An aspartate in a loop of the target, a bacterial thioredoxin family protein, sits between two other acidic residues, and the starting nanobody meets it with arginine side chains. Beside this loop, a helix offers both hydrocarbon surface and further negative charge. All structures and binding outcomes described here are predictions from modelled interfaces, not measurements.

Target sequence: MKFVELKSQEMLEELKKEGKYLLYFKTSTCNVCDVMQEKIKEKFEDIDLSMGLVQIETMPALRGQYLVFSGPTLLVFDGEKEIHRESRFIELDRLERVLDLWLS

Starting nanobody: QVQLVESGGGLVQAGGSLRLSCAASGSPIAMAVNGWYRQAPGKQRELVATIRSPDDIEYADSVKGRFTISRDNAKNTVYLQMNSLKPEDTAVYYCRHNRKYGGERYDYWGQGTQVTVSS

Predicted starting complex, target first:
Amino acid sequence: MKFVELKSQEMLEELKKEGKYLLYFKTSTCNVCDVMQEKIKEKFEDIDLSMGLVQIETMPALRGQYLVFSGPTLLVFDGEKEIHRESRFIELDRLERVLDLWLS
Amino acid sequence: QVQLVESGGGLVQAGGSLRLSCAASGSPIAMAVNGWYRQAPGKQRELVATIRSPDDIEYADSVKGRFTISRDNAKNTVYLQMNSLKPEDTAVYYCRHNRKYGGERYDYWGQGTQVTVSS
């Protein structure tokens, strides 16, 4: 899985052009977010998808746009459609099943 | 039940080209390391190319600049474009699909397709 730090709206628009992608929202002081990010990287190392990393403090408008109220929050997009969402207690086995069925 | 079906092999003269296809079913290629391997008579199976993403591709030294691995995630198919073929490229070509699922690593192979390069 390719991790892309989103620092601007333009970078988000480039990510969206991939058609299928993930967003991962975190806060700057969230150690749990960093540990979960590494677990995602290890578990999904082989997957051909991009994950946009959004630090909420850097891009606060996206919090309201995507209705994100806590870190970590993981979103899955198929084009403009949000197909999956997990917050705080991200269940990686469930995410794996969602991705497997969706990409089948 | 994961299945991999290779196609596009055949007989070709040296300097010619072939395009191999590996159609996968039962597992998305987007969640795996996909690759091509080959085995000549009396030799061990050897790596030709692997692809994890468009930015993560590896080639054997013997095929660099002549062969191109690619994929189409929508068709769940992996390709090997083989140009400037040499008699030394004569082998059975196998596609490989290697993925993690549920904490385990699974390894799947196709039945192979014959490539014969005549001088």

Numbering is sequential along each chain and follows no antibody scheme. The aspartate is target D46, flanked by E45, I47 and D48, and the helix carries target E96, L99, D100 and L103. Mutations always refer to the binder. Each variant is built on and compared with the working design, the best so far, which is initially the starting nanobody.

## Variant 1: R52S/R99S

R52, in CDR2, lies against target D46 and forms a salt bridge with it, while R99, in CDR3, pairs with target D100. With R52S/R99S, the nanobody is predicted to bind far more loosely, and the pair is dropped. No reliable binding mode emerges. Serine has neither the charge nor the reach of arginine, which probably matters on this acidic surface, although the two losses cannot be separated.

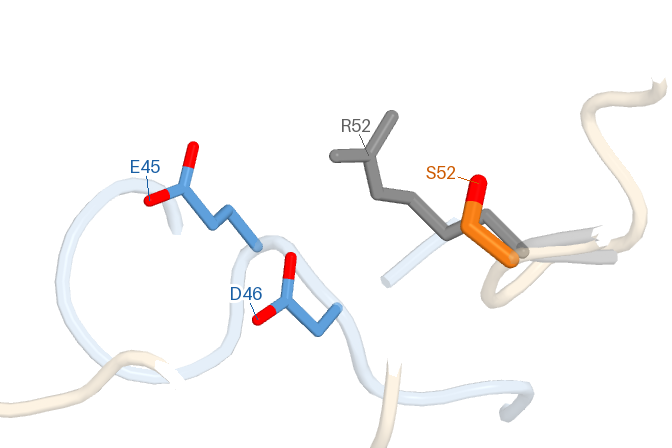
R52S near target E45 and D46, with the variant overlaid on the earlier pose; in close-ups the old side chain is gray, the new one orange and target residues blue. Only one of the repeated predictions is pictured each time, with dashes for its possible hydrogen bonds; the description keeps to bonds found in a majority of the models.

## Variant 2: N98L/R99S

Both mutations fall in CDR3, where N98 grazes target D46 and R99 bridges to target D100. The modelled interaction loses much of its strength, so the working design stands. The complex has no dependable arrangement. Removal of the R99 charge is a plausible cause, but a hydrophobic leucine beside an aspartate could also be unfavorable.

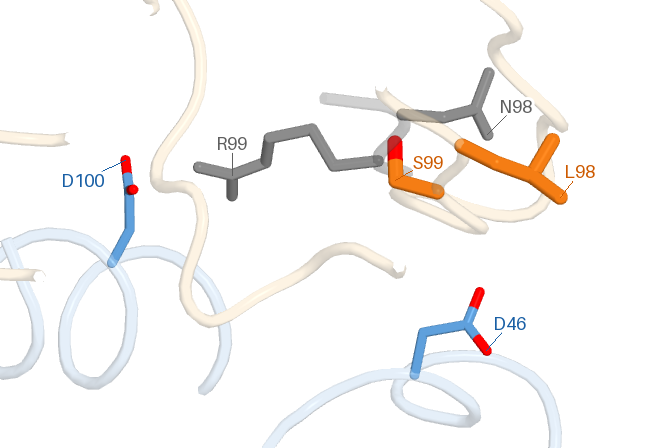
N98L and R99S with target D46 and D100.

## Variant 3: A32Y/D55W

A32, in CDR1, makes only marginal contact with target D46, and D55, in CDR2, forms a salt bridge with target K2. Once A32Y/D55W is introduced, the predicted interaction weakens sharply, and neither mutation is kept. The model cannot place the binder with confidence. Two large aromatic groups may crowd the interface, and tryptophan cannot pair with lysine as aspartate does.

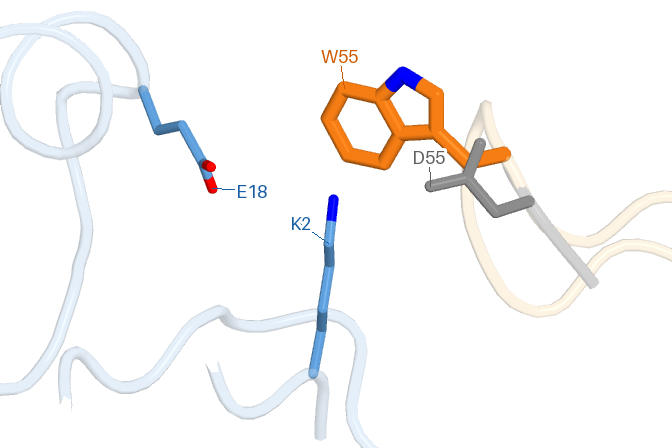
D55W with target K2 and E18.

## Variant 4: R52I/G102I

R52 engages target D46, and the backbone of G102, in CDR3, hydrogen bonds to target E96. Predicted affinity after R52I/G102I is greatly reduced, and the variant is set aside. Its position on the target is uncertain. Isoleucine offers D46 no countercharge, and its branched side chain may also prevent a backbone conformation that glycine allows.

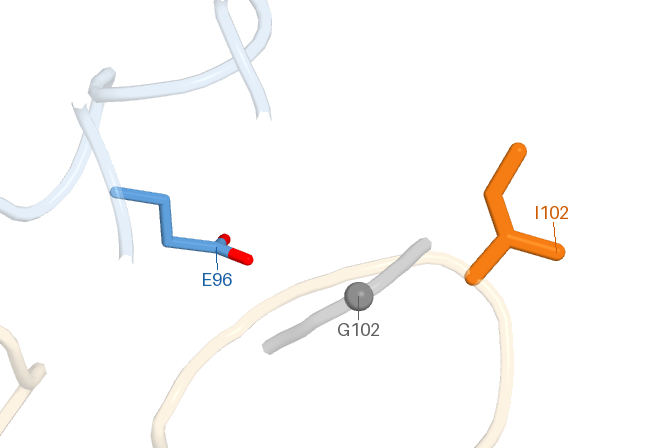
G102I near target E96, with the variant overlaid on the earlier pose.

## Variant 5: R52E

This mutation alone reverses the charge of the residue paired with target D46. The binder is expected to hold the target far more loosely, so R52 stays. Again, no trustworthy complex forms. Glutamate would face the carboxylates of the acidic loop, suggesting that repulsion replaces attraction. This establishes that position 52 matters in the model, though not what a neutral residue alone would cost.

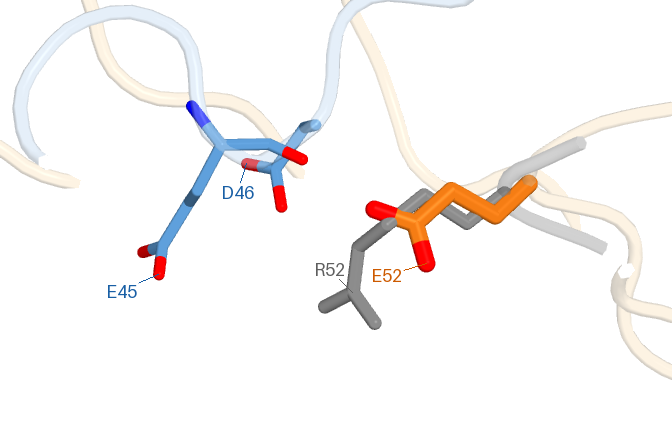
R52E with target E45 and D46.

## Variant 6: G103T

G103, in CDR3, just brushes target K43. The G103T variant keeps roughly the predicted strength of the working design and is not adopted. The threonine makes no lasting contact with the target. Binder P28 gains packing against target D100, while binder D55 loses its bridge to K2 and binder Y101 its packing against E96 and D100. Position 103 seems peripheral, and the lost contacts appear either modest in value or compensated.

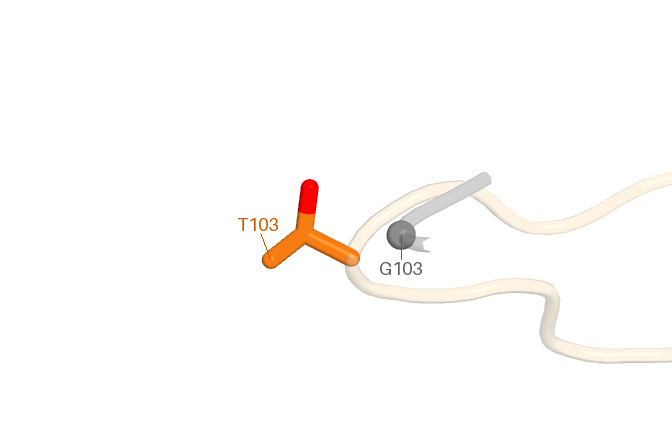
G103T, with no target residue close enough to be drawn.

## Variant 7: M31W/R105D

M31, in CDR1, nestles among target I47, L99, D100 and L103, and R105, in CDR3, forms salt bridges with target E45 and D46. With M31W/R105D in place, the computed interaction weakens severely, and both are discarded. No convincing docked structure results. Tryptophan may be too bulky for the space methionine fills, and aspartate brings negative charge to the acidic loop; either could be enough.

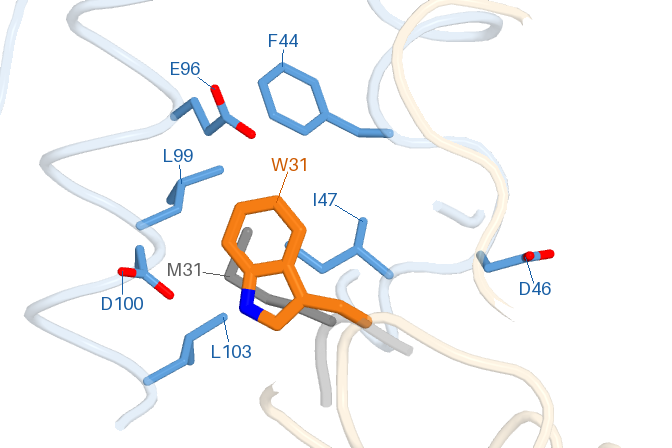
M31W with target F44, D46, I47, E96, L99, D100 and L103.

## Variant 8: A32G/N98S

A32 and N98 both lie at the fringe of target D46. Predicted affinity after A32G/N98S is improved, and this variant becomes the working design. G32 and S98 still only graze D46, and binder Y101 no longer packs against target D100. These contacts do not explain the gain. Smaller residues might let the binder loops settle more comfortably around D46, but neither mutation can be credited individually.

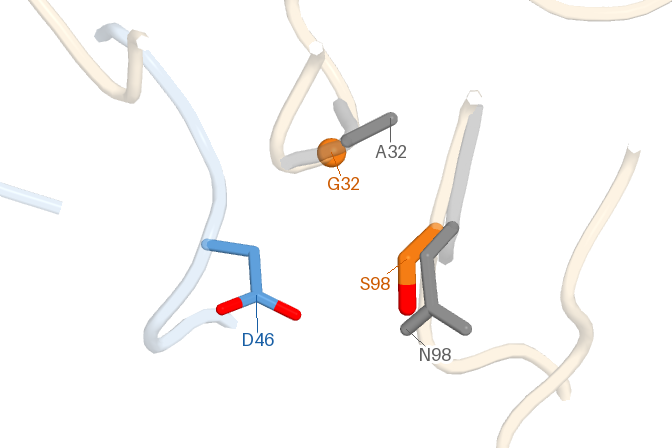
A32G and N98S with target D46.

## Variant 9: V33R

V33, in CDR1, rests against target D46. With V33R, the nanobody is predicted to bind more tightly, and the mutation joins the working design. R33 itself makes only slight contact with D46. Binder R52 exchanges its D46 salt bridge for a hydrogen bond to the backbone of target I47, and binder P28 gains packing against target S104. Added positive charge near the acidic loop is a likely benefit, since electrostatic attraction does not require a direct salt bridge.

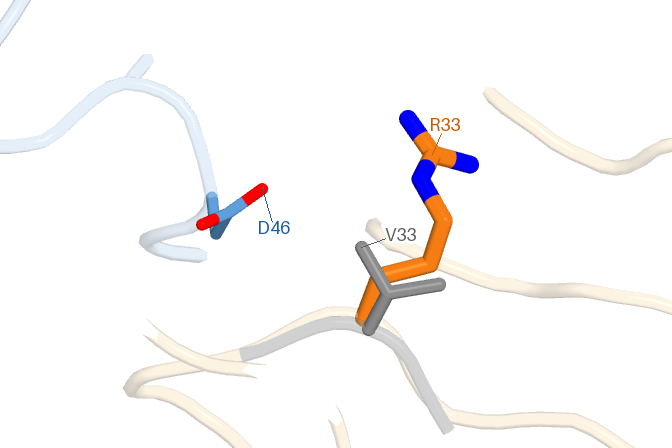
V33R with target D46.

## Variant 10: P28D/K100H

P28, in CDR1, lies against target D100, L103 and S104. K100, in CDR3, packs and pairs with target E45 and hydrogen bonds to the backbone of target E42. The P28D/K100H variant loses a great deal of predicted strength and is not retained. Its binding mode is unresolved. Aspartate puts negative charge near target D100, while histidine is shorter than lysine and mostly neutral, so both mutations plausibly erode charge complementarity.

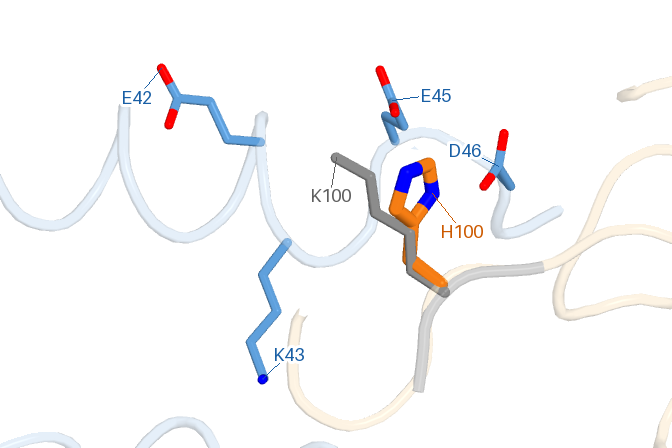
K100H near target E42, K43, E45 and D46, with the variant overlaid on the earlier pose.

## Variant 11: R33K

R33 sits at the edge of contact with target D46. Once R33K is introduced, the modelled interaction persists essentially unaltered, and the working design keeps arginine. K33 touches D46 just as lightly, while binder R52 regains its D46 salt bridge and gives up the hydrogen bond to target I47. This suggests that position 33 contributes through positive charge in general, and that the two arrangements of R52 are of similar value.

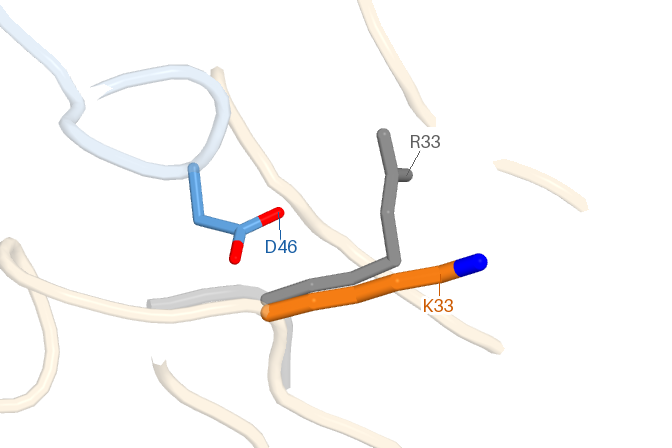
R33K with target D46.

## Variant 12: A30F/R52N

A30, in CDR1, shares a main-chain hydrogen bond with target D48. R52 rests on target D46 and bonds to the backbone of I47. Predicted affinity after A30F/R52N is much reduced, and the pair is abandoned. No credible complex is obtained. Asparagine can donate hydrogen bonds but lacks the length and charge of arginine, and a phenyl ring may be hard to accommodate where the two backbones meet.

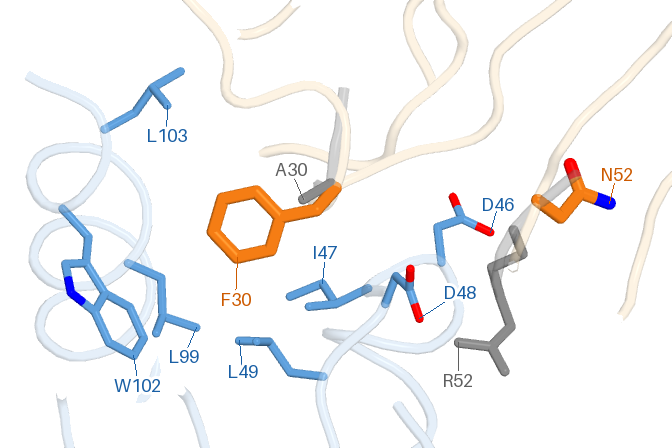
A30F and R52N with target D46, I47, D48, L49, L99, W102 and L103.

## Variant 13: M31L

M31 contacts target I47, L99, D100 and L103. With M31L alone, the binder is predicted to hold the target far more loosely, so methionine remains. L31 touches the same residues, and packing against target D100 passes from binder P28 to binder Y101. The contacts therefore give little account of so large a loss. The flexible, unbranched methionine may fit this patch in a way that branched leucine cannot, despite their similar size and hydrophobicity.

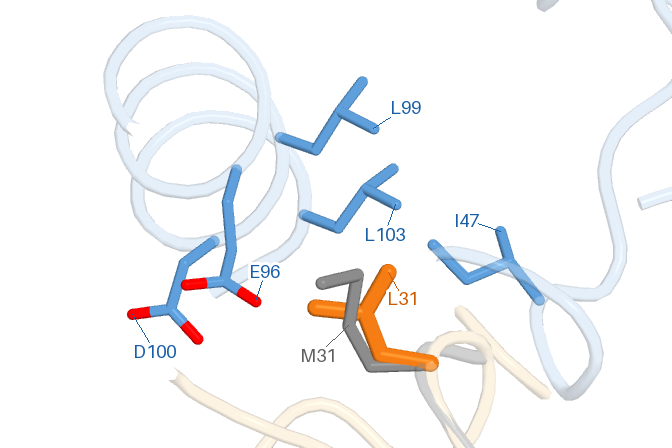
M31L with target I47, E96, L99, D100 and L103.

## Variant 14: I29V/P54A

I29, in CDR1, has no persistent target contact, and P54, in CDR2, skims target D48. The I29V/P54A variant gains predicted strength and becomes the working design. Neither new residue touches the target consistently, and no other contact changes, leaving the gain unexplained. An indirect effect on the shape or flexibility of either loop is possible.

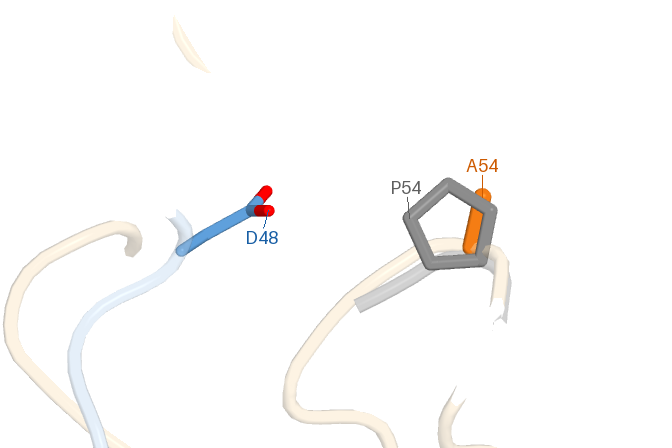
P54A with target D48.

## Variant 15: Y101F

Y101, in CDR3, leans on target E96. Once Y101F removes its hydroxyl, the computed interaction stays about the same, and the working design retains tyrosine. F101 packs against E96 as well, while binder framework residue R71 loses its packing against target D48. The hydroxyl thus appears dispensable, with the ring supplying the contact.

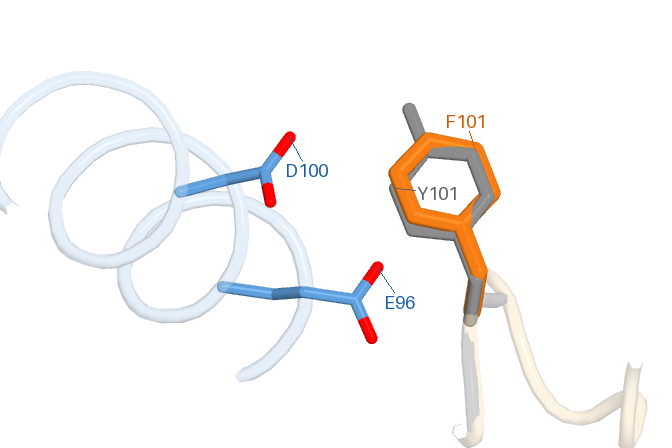
Y101F with target E96 and D100.

## Variant 16: P28L/A30I

P28 lies against target D100 and L103, and A30 makes its backbone hydrogen bond with target D48. Predicted affinity after P28L/A30I falls steeply, and neither is carried forward. L28 retains only L103, while I30 keeps the backbone bond and also reaches L103. Binder Y101 picks up target D100, but framework N73 loses its hydrogen bond to D48. Larger side chains and the loss of proline's rigidity may shift CDR1 enough to outweigh the added hydrophobic contact.

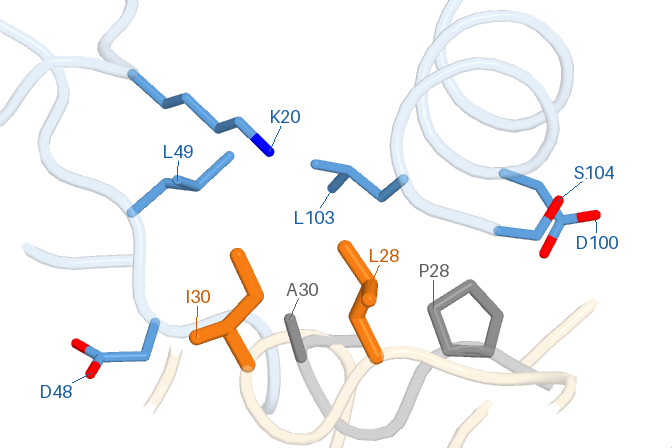
P28L and A30I with target K20, D48, L49, D100, L103 and S104.

## Variant 17: A30I/R33V

A30 bonds to the backbone of target D48, and R33, here reverted to its starting valine, grazes target D46. With A30I/R33V, the nanobody is predicted to bind more loosely, and the working design is unchanged. I30 preserves the backbone bond and packs against target D48, L49 and L103, and V33 rests on D46. Binder R52 recovers its D46 salt bridge but loses its packing there and its bond to I47, and binder D55 parts from target K2. Loss of the charge at position 33 could account for the decline, so the effect of I30 remains uncertain.

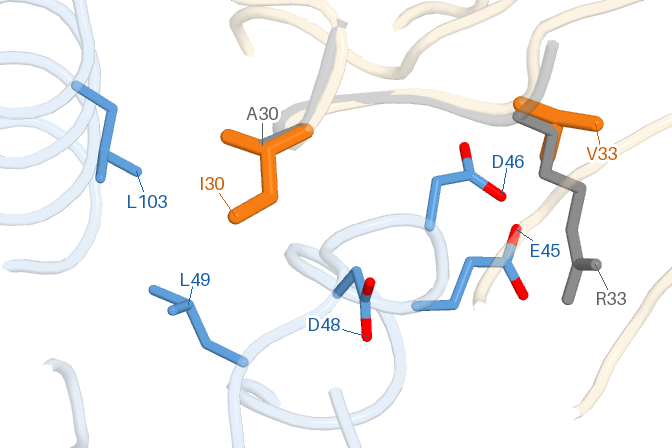
A30I and R33V with target E45, D46, D48, L49 and L103.

## The final design and what the target favors

The best design overall is variant 14, which carries I29V/A32G/V33R/P54A/N98S. Its interface is modelled with confidence, and its predicted binding is far stronger than that of the starting nanobody.

Final nanobody: QVQLVESGGGLVQAGGSLRLSCAASGSPVAMGRNGWYRQAPGKQRELVATIRSADDIEYADSVKGRFTISRDNAKNTVYLQMNSLKPEDTAVYYCRHSRKYGGERYDYWGQGTQVTVSS

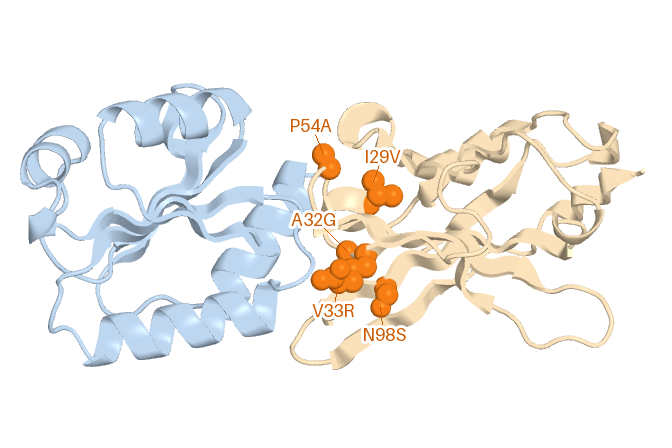
The whole final complex, with the target pale blue, the binder pale orange and side chains that differ from the start as orange spheres.

The predictions favor a binder that surrounds the target's acidic residues with long, positively charged side chains. Binder R52 and R105 engage target D46, K100 and R105 pair with E45, R99 with D100, and framework R71 with D48, assisted by N73. Arginine or lysine at position 33 appears to add to this attraction. Among these positions, only 52 and 33 are tested singly; the case for the others rests on contacts or paired mutations.

The hydrophobic patch of target I47, L99 and L103 favors methionine at binder position 31, where even leucine is costly. The favored design also keeps P28 against the helix, a small A30 bonded to the D48 backbone, and G102 bonded to E96, with either tyrosine or phenylalanine serving at 101. Its D55 bridge to target K2 seems less critical. Smaller residues at 32 and 98, and at 29 and 54, help as pairs, for reasons the contacts leave open.

The predictions argue against placing negative charge opposite the acidic loop or stripping away the basic residues that face the site. They also give no support to enlarging CDR1 side chains for extra hydrophobic contact, since every variant that does so is expected to bind more weakly.